# Substitutions in a minibinder against a Varibaculum protein

The target is an endonuclease/exonuclease/phosphatase family protein from Varibaculum.

Target sequence: MQIISANLQHGTPASGAAKFQDCWQVIAQQFLDYHPDAICLQEVDFYQARSGFVDQARALAAALTQISGQTWQYRFLSFFAGQTLLGLRLPVSLPSDILGKSRNPFRADRPLLGGYGVGVLTPHPVRRWVSAKLGSAAPRIKISSPDPRAWKFYGGQTRSVLGAEIVTSQGRFLVGSTHLELGVDTAKRQLIRSWQGLSLLAGKATPLLVGDMNLRPEVSCSLYPYLSFASAPTFPADQPRSCIDQLFTPPTCQVSQVDTIEMPISDHRALFVAVQA

Starting binder sequence: SKEELKKKLIKIFIAFLKGLAKYFKQYIKEEDDEGATEEDIELIKKAYKIYVKQMIDNFKGILKKID

Co-folded model of the target and the binder:
């Protein structure tokens, strides 16, 4: 079971890298060289002006499909609806079954006027897509003048785990992608909610949680000392020393390989993990 | 000058609004291709208009801060 976790930094060119137009093709080839069963993304833009109005999860899935000749399934889950620049951030609707049934303009998987969140991509048939809420940031307002029409509203982000149940040669897995808050106490609570939510939703499938935990390994491992764990230095990408990109899975899975992938984008390296069920 | 800064900001904002309008057309097409109803499309269009109006009002507020 091969997993890649990648914080994309919404497609920002890596430090010292020149801008280029085919970053998704390069990244897709880098990832395919590892033969991944799933790719889990964080800091994914959905039609944001700052990243050129690109559906980034779709762009990577299309590149993976084109290069491999296999259809890559994907989903995106936004933390809010709207633009990061000059716009309102609106709450999203996050039903237990988020897949394609609602045309609500605030739906978490295709929010009107843009989004930002997590993704999961796989070449395997997906039996179901699931999500679990981790909590929201408090709404706030930035007062920039006496005129209320100039005020900016920062509406809550709903952090979530996005999961795909896939069947591989090693069994059924529920693979979850998440991106936790920066505050240590909040990130700890969100890690607990992520694992508990994913484990409950997994049923007979093996839960496998990856993402940017924004926690040191000694902190995150202390919460789940029984779980199999993997991490490597991924941040900052140019001189990696922090192991904030992490994998958790039951002890019935053993970590057999860990590697990192230096991408032409992002301030993170991607994390590769192989597990043996 | 203040007038030159305002002209630059207006030009950038107009370009942003044009990009957003192009994206909105693509969003509508994708929803329609996935089987959106006429009622769904009307809701989406209404939400877009409200959001764009709010962005214009926010931008006008930024311009007043320069004056």
């Amino acid at each position: 079971m091969q997993i890649i976790s990648a914080n994309l930094q919404h497609g920002t060119p890596a430090s010292g890298a020149a801008k280029f137009q085919d970053c998704w093709q390069v990244i897709a080839q880098q990832f395919l060289d590892y033969h991944p069963d799933a790719i889990c993304l964080q800091e994914v833009d959905f039609y944001q002006a700052r990243s050129g109005f690109v559906d980034q999860a779709r762009a990577l899935a299309a590149a993976l499909t084109q290069i491999s000749g296999q259809t890559w399934q994907y989903r995106f889950l936004s933390f809010f609806a709207g633009q990061t620049l000059l716009g309102l951030r609106l709450p999203v609707s996050l039903p237990s079954d988020i897949l394609g049934k609602s045309r609500n303009p605030f739906r978490a998987d295709r929010p009107l006027l843009g989004g930002y969140g997590v993704g999961v991509l796989t070449p395997h048939p997906v039996r179901r897509w699931v999500s679990a809420k981790l909590g929201s940031a408090a709404p706030r307002i930035k007062i920039s003048s006496p005129d209320p029409r100039a005020w900016k509203f920062y509406g809550g982000q709903t952090r979530s785990v996005l999961g795909a149940e896939i069947v591989t040669s090693q069994g059924r897995f529920l693979v979850g992608s998440t991106h936790l808050e920066l505050g240590v106490d909040t990130a700890k609570r969100q890690l607990i909610r992520s694992w508990q939510g994913l484990s409950l939703l997994a049923g007979k499938a093996t839960p496998l949680l990856v993402g940017d935990m924004n926690l040191r390994p000694e902190v995150s491992c202390s919460l789940y000392p029984y779980l199999s764990f993997a991490s490597a230095p991924t941040f900052p990408a140019d001189q990696p020393r922090s192991c904030i990109d992490q994998l958790f899975t039951p002890p019935t899975c053993q970590v057999s390989q860990v590697d990192t992938i230096e991408m032409p984008i992002s301030d993170h390296r991607a994390l590769f993990v192989a597990v043996q069920a | 000058s203040k007038e030159e800064l305002k002209k630059k900001l207006i030009k950038i904002f107009i370009a942003f609004l044009k990009g957003l309008a192009k994206y909105f057309k693509q969003y509508i097409k994708e929803e329609d291709d996935e089987g959106a109803t006429e009622e769904d499309i009307e809701l989406i269009k209404k939400a877009y208009k409200i959001y764009v109006k709010q962005m214009i009002d926010n931008f006008k507020g930024i311009l007043k801060k320069i004056d």

All structures and binding outcomes here are computed predictions, with no measurements behind them.

## The two helices and their connecting loop

Problem: What does E34K, a charge reversal at the end of the binder's first helix, do?

Solution: Predicted binding is about the same, and the starting design remains the parent sequence, the one on which the next trial builds. Position 34 hydrogen-bonds to target R103 through its backbone, which may explain the tolerance. Lysine keeps that bond and also rests against target R110.

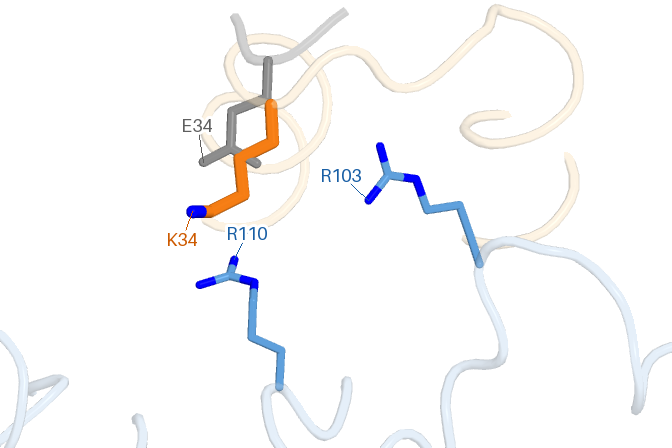
E34K near target R103 and R110, with the old binder overlaid on the new pose (old side chain gray, new orange, target residues blue). In every panel, a dashed line is a polar contact in that particular model; the description keeps to bonds found in a majority of the models.

Problem: How does the binder's second helix take D40P?

Solution: The modelled interface deteriorates. Aspartate lies against target R103, whereas the proline variant cannot be placed reliably. Proline removes a negative charge and can distort a helix, and either could contribute.

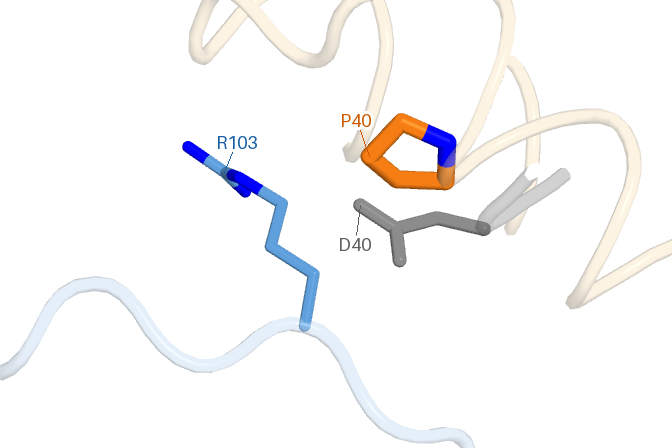
D40P beside target R103.

Problem: What follows from F16M, midway along the first helix?

Solution: This is a better predicted binder, and it becomes the parent sequence. Phenylalanine touches target A49, F53 and Q83; methionine keeps Q83 and reaches L88. Binder L9, I12 and F13 also gain contacts with target P148, L85 and L88, respectively. A flexible hydrophobic chain may let the helix settle more closely than a rigid ring does.

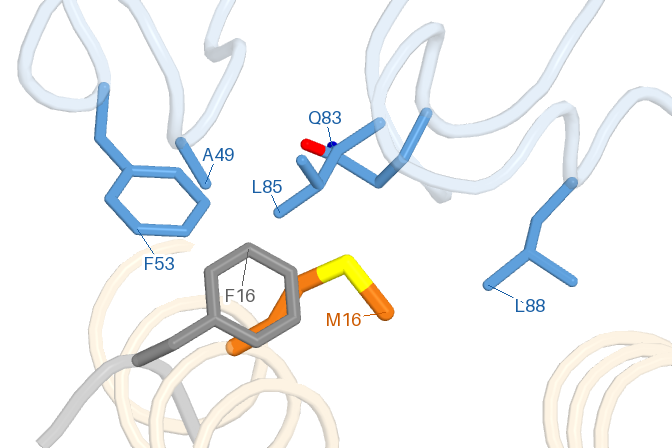
F16M among target A49, F53, Q83, L85 and L88.

Problem: Does E31D, which shortens an acid late in the first helix, matter?

Solution: It gives a poorer predicted binder. Glutamate forms salt bridges with target R103, R107 and R110, while aspartate only grazes R103 and R110. The charge is unchanged, so reach seems to be what is missing.

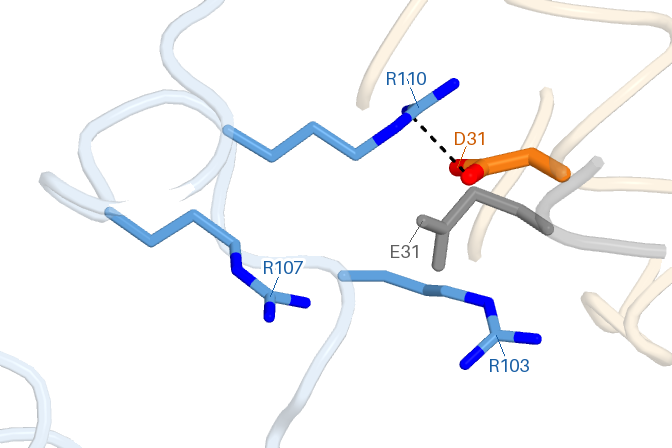
E31D with target R103, R107 and R110.

Problem: What if D40Y puts an aromatic ring early in the second helix?

Solution: Predicted binding worsens. Tyrosine extends the contact from target R103 to N104 and P105, but the binder shifts. Despite some gains elsewhere, binder I12, F13 and M16 lose target L85, L88 and Q83, respectively. Accommodating the ring may cost packing at the other end of the interface.

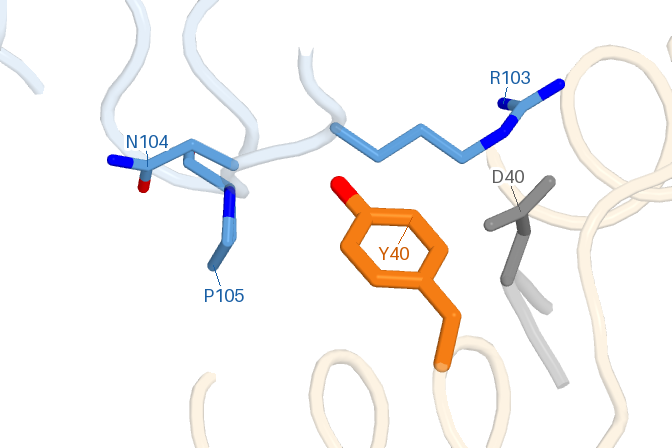
D40Y alongside target R103, N104 and P105.

Problem: How does F13I, an exchange of hydrophobic residues in the first helix, fare?

Solution: The result is a poorer predicted binder. Position 13 moves from target L88 to L86, and binder Q54 picks up L88. The broad phenyl ring may cover this leucine-rich loop better than isoleucine can.

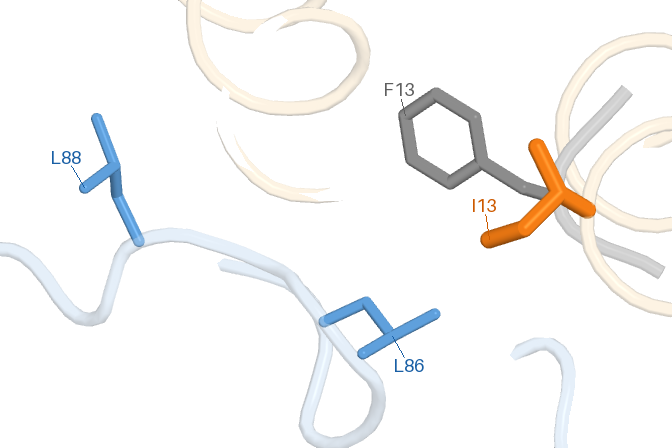
F13I near target L86 and L88.

Problem: What happens when A47M lengthens a side chain in the middle of the second helix?

Solution: The modelled interface deteriorates. Alanine sits against target P105 and F106, while methionine keeps only F106, and binder F13 loses target L88. A methyl group appears better sized for this close approach.

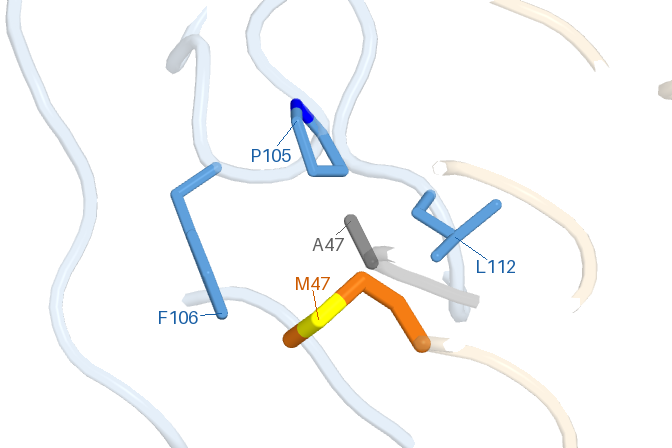
A47M with target P105, F106 and L112.

Problem: How does D40T, a small neutral substitution in the second helix, compare with the parent sequence?

Solution: It is a poorer predicted binder. Threonine scarcely reaches target R103, against which aspartate rests, and binder Y51 trades target F106 and L112 for G82 and Q83. Proline, tyrosine and threonine all remove an acid beside an arginine, suggesting that the charge matters.

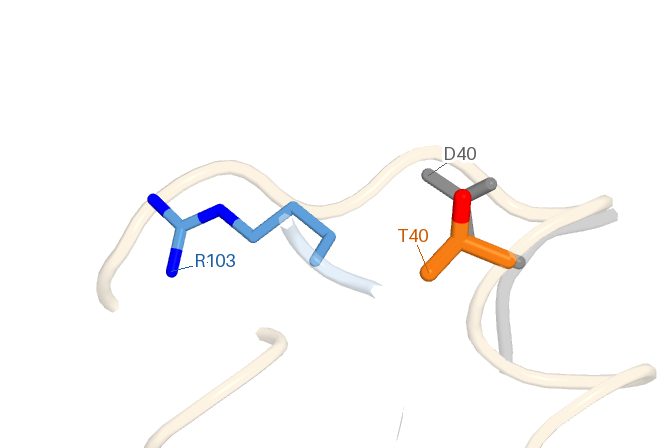
D40T beside target R103, with the old binder overlaid on the new pose.

Problem: What does A36V do in the loop joining the binder's helices?

Solution: Predicted binding falls sharply. Both residues touch target R103, but the salt bridges from binder E30 to target R58 and from binder E31 to target R107 disappear. The branched side chain may displace the loop and disturb the neighboring acids.

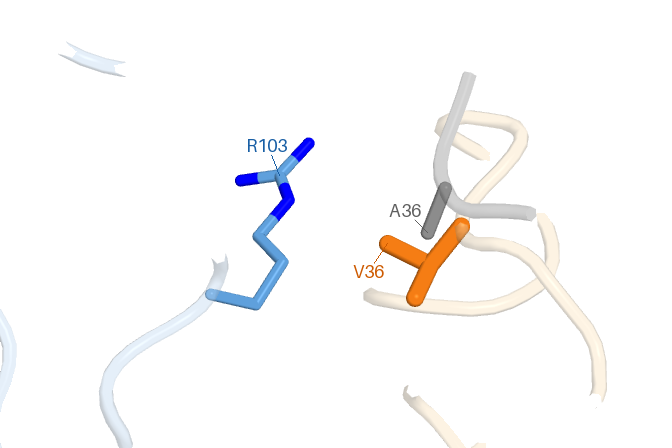
A36V next to target R103.

Problem: Farther along the second helix, what comes of Q54Y?

Solution: A poorer predicted binder results. Glutamine lies against target L90, whereas tyrosine finds no stable partner on the target. The rigid ring may not fit where the flexible amide does.

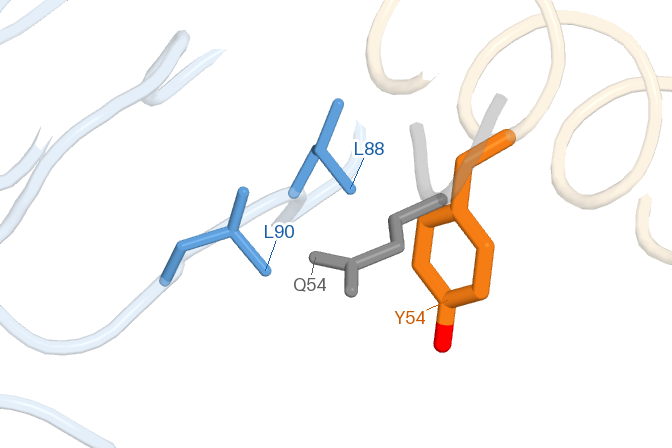
Q54Y near target L88 and L90.

## Around the target's arginine-rich loop

Problem: What is the effect of E31Y, replacing a first-helix acid with an aromatic residue?

Solution: The modelled interface worsens. Tyrosine hydrogen-bonds to the backbone of target P105 and leans on R110, but this position's salt bridges are gone. New ones, from binder E34 to target R110 and binder E39 to target K101, apparently do not compensate. Together with E31D, this suggests that position 31 needs both charge and length.

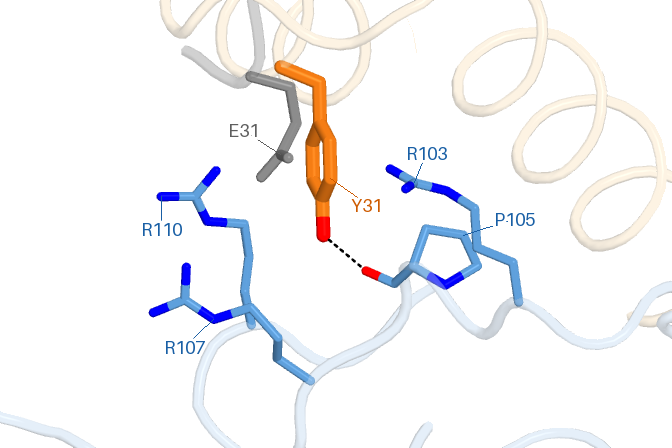
E31Y among target R103, P105, R107 and R110.

Problem: How does the binder's loop respond to the polar substitution A36T?

Solution: The variant is a poorer predicted binder. Threonine keeps alanine's contact with target R103 and adds a hydrogen bond, but binder E34 loses its own bond to that arginine, and binder A47 leaves target P105. Valine and threonine both branch close to the backbone, which may crowd this turn.

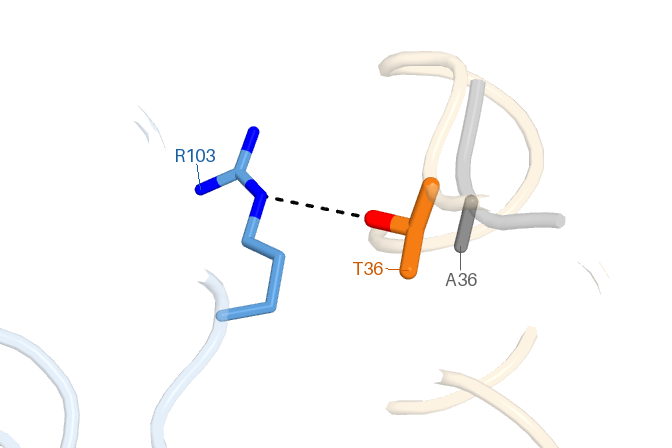
A36T beside target R103.

## The middle of the interface

Problem: What happens when Y23A trims a first-helix ring to a methyl group?

Solution: The modelled interface improves, and Y23A joins F16M in the parent sequence. Tyrosine touches target Y47 and hydrogen-bonds to the backbone of P111; alanine gives up that bond but touches both Y47 and F53. Binder I12 gains target P148, and binder E30 packs against target R58, though it also nears the like-charged target D55. Less bulk may let the helix seat better.

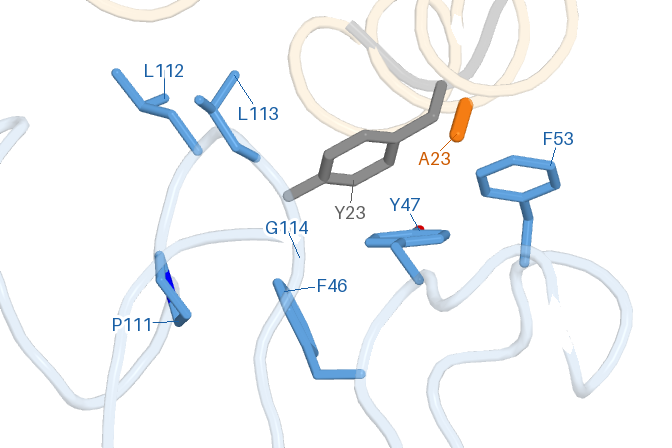
Y23A with surrounding target residues, including Y47, F53 and P111.

Problem: Does the polar substitution I44Q in the second helix change anything?

Solution: Predicted binding holds roughly level, and the substitution is not kept. Isoleucine only brushes target R103 and L112; glutamine bonds to the R103 backbone and rests on L112. Binder F13 and M16 both lose target L88, so gains and losses may cancel.

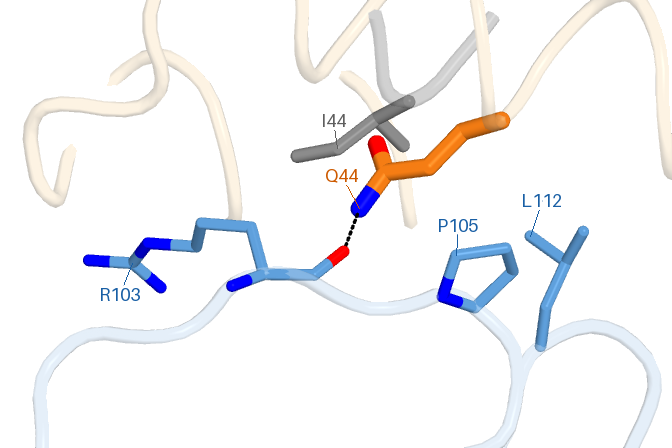
I44Q with target R103, P105 and L112.

Problem: What about Y51D, which swaps a second-helix ring for a short acid?

Solution: There is little change in predicted binding, and the parent sequence stays. Tyrosine contacts target L90, F106, L112 and L113, while aspartate retains only L90 and L113. The contacts do not explain why a charge is tolerated among these hydrophobic residues.

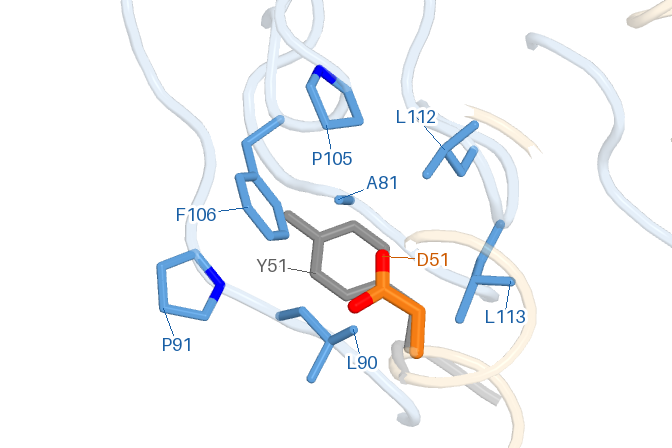
Y51D with nearby target residues, including L90, F106, L112 and L113.

Problem: Where does Y27Q, in the first helix, leave the design?

Solution: It is a far poorer predicted binder. Tyrosine lies against target F46, R110 and L112 and hydrogen-bonds to the R110 backbone; glutamine touches only target Y47. Binder I12 also loses target P148, and binder F13 and M16 lose target L88. The tyrosine probably helps anchor the whole helix.

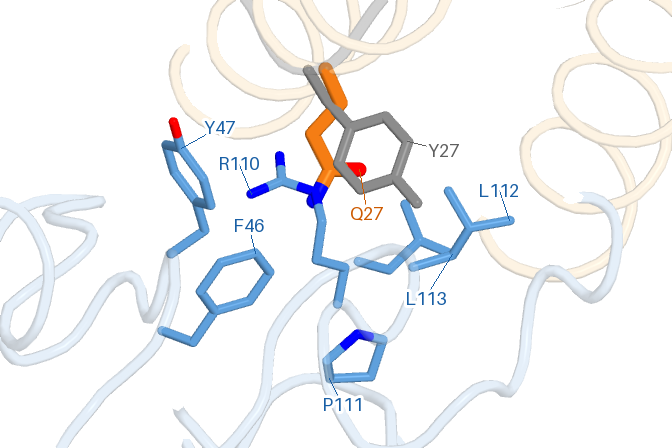
Y27Q with neighboring target residues, including F46, Y47, R110 and L112.

Problem: What does one extra carbon do, with V52I in the second helix?

Solution: It makes a better predicted binder and is carried forward. Valine hardly reaches target L113, while isoleucine packs against it, and binder I12 gains target L86. The longer side chain plausibly fills a small hydrophobic gap.

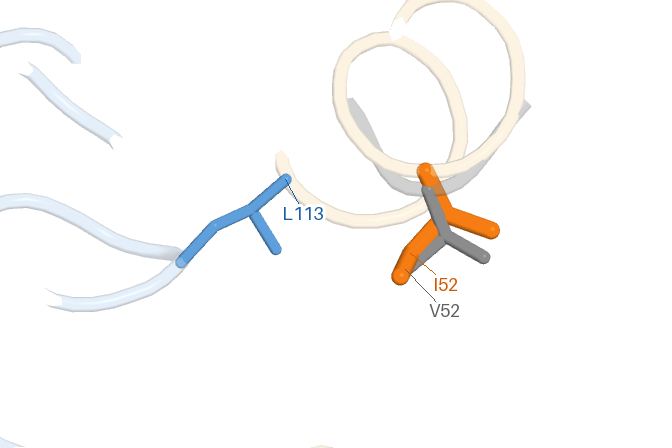
V52I beside target L113.

## The whole interface

The best design in the series is F16M+Y23A+V52I, a far better predicted binder than the start, with a confidently modelled interface.

Final binder sequence: SKEELKKKLIKIFIAMLKGLAKAFKQYIKEEDDEGATEEDIELIKKAYKIYIKQMIDNFKGILKKID

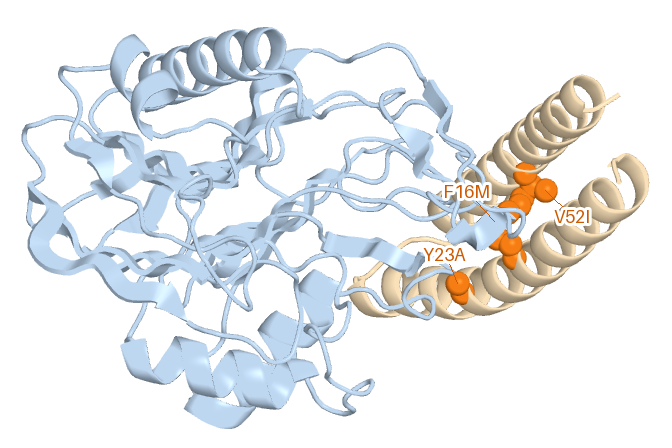
The final complex, with the target pale blue, the binder pale orange and the side chains of F16M+Y23A+V52I as orange spheres.

The predictions favor acids facing the target's arginines: a long glutamate at binder position 31 for target R103, R107 and R110, and an aspartate at 40, which forms a salt bridge with R103 in the final model. They also favor tyrosine at 27, combining ring packing with a hydrogen bond to the target backbone.

Against the target's leucines, the preferred binder residues are aromatic F13 and flexible M16 at target L88, I52 at target L113, and glutamine over tyrosine at 54, beside target L90. Small alanine is favored at binder positions 23, 36 and 47, while 34, 44 and 51 each tolerate the one substitution tried.

By these predictions, the changes most worth avoiding are removing the ring at 27 and branching the side chain at 36, followed by shortening the acid at 31, neutralizing 31 or 40, and adding bulk at 47. An extra local contact may be worth little when the binder gives up packing or salt bridges elsewhere.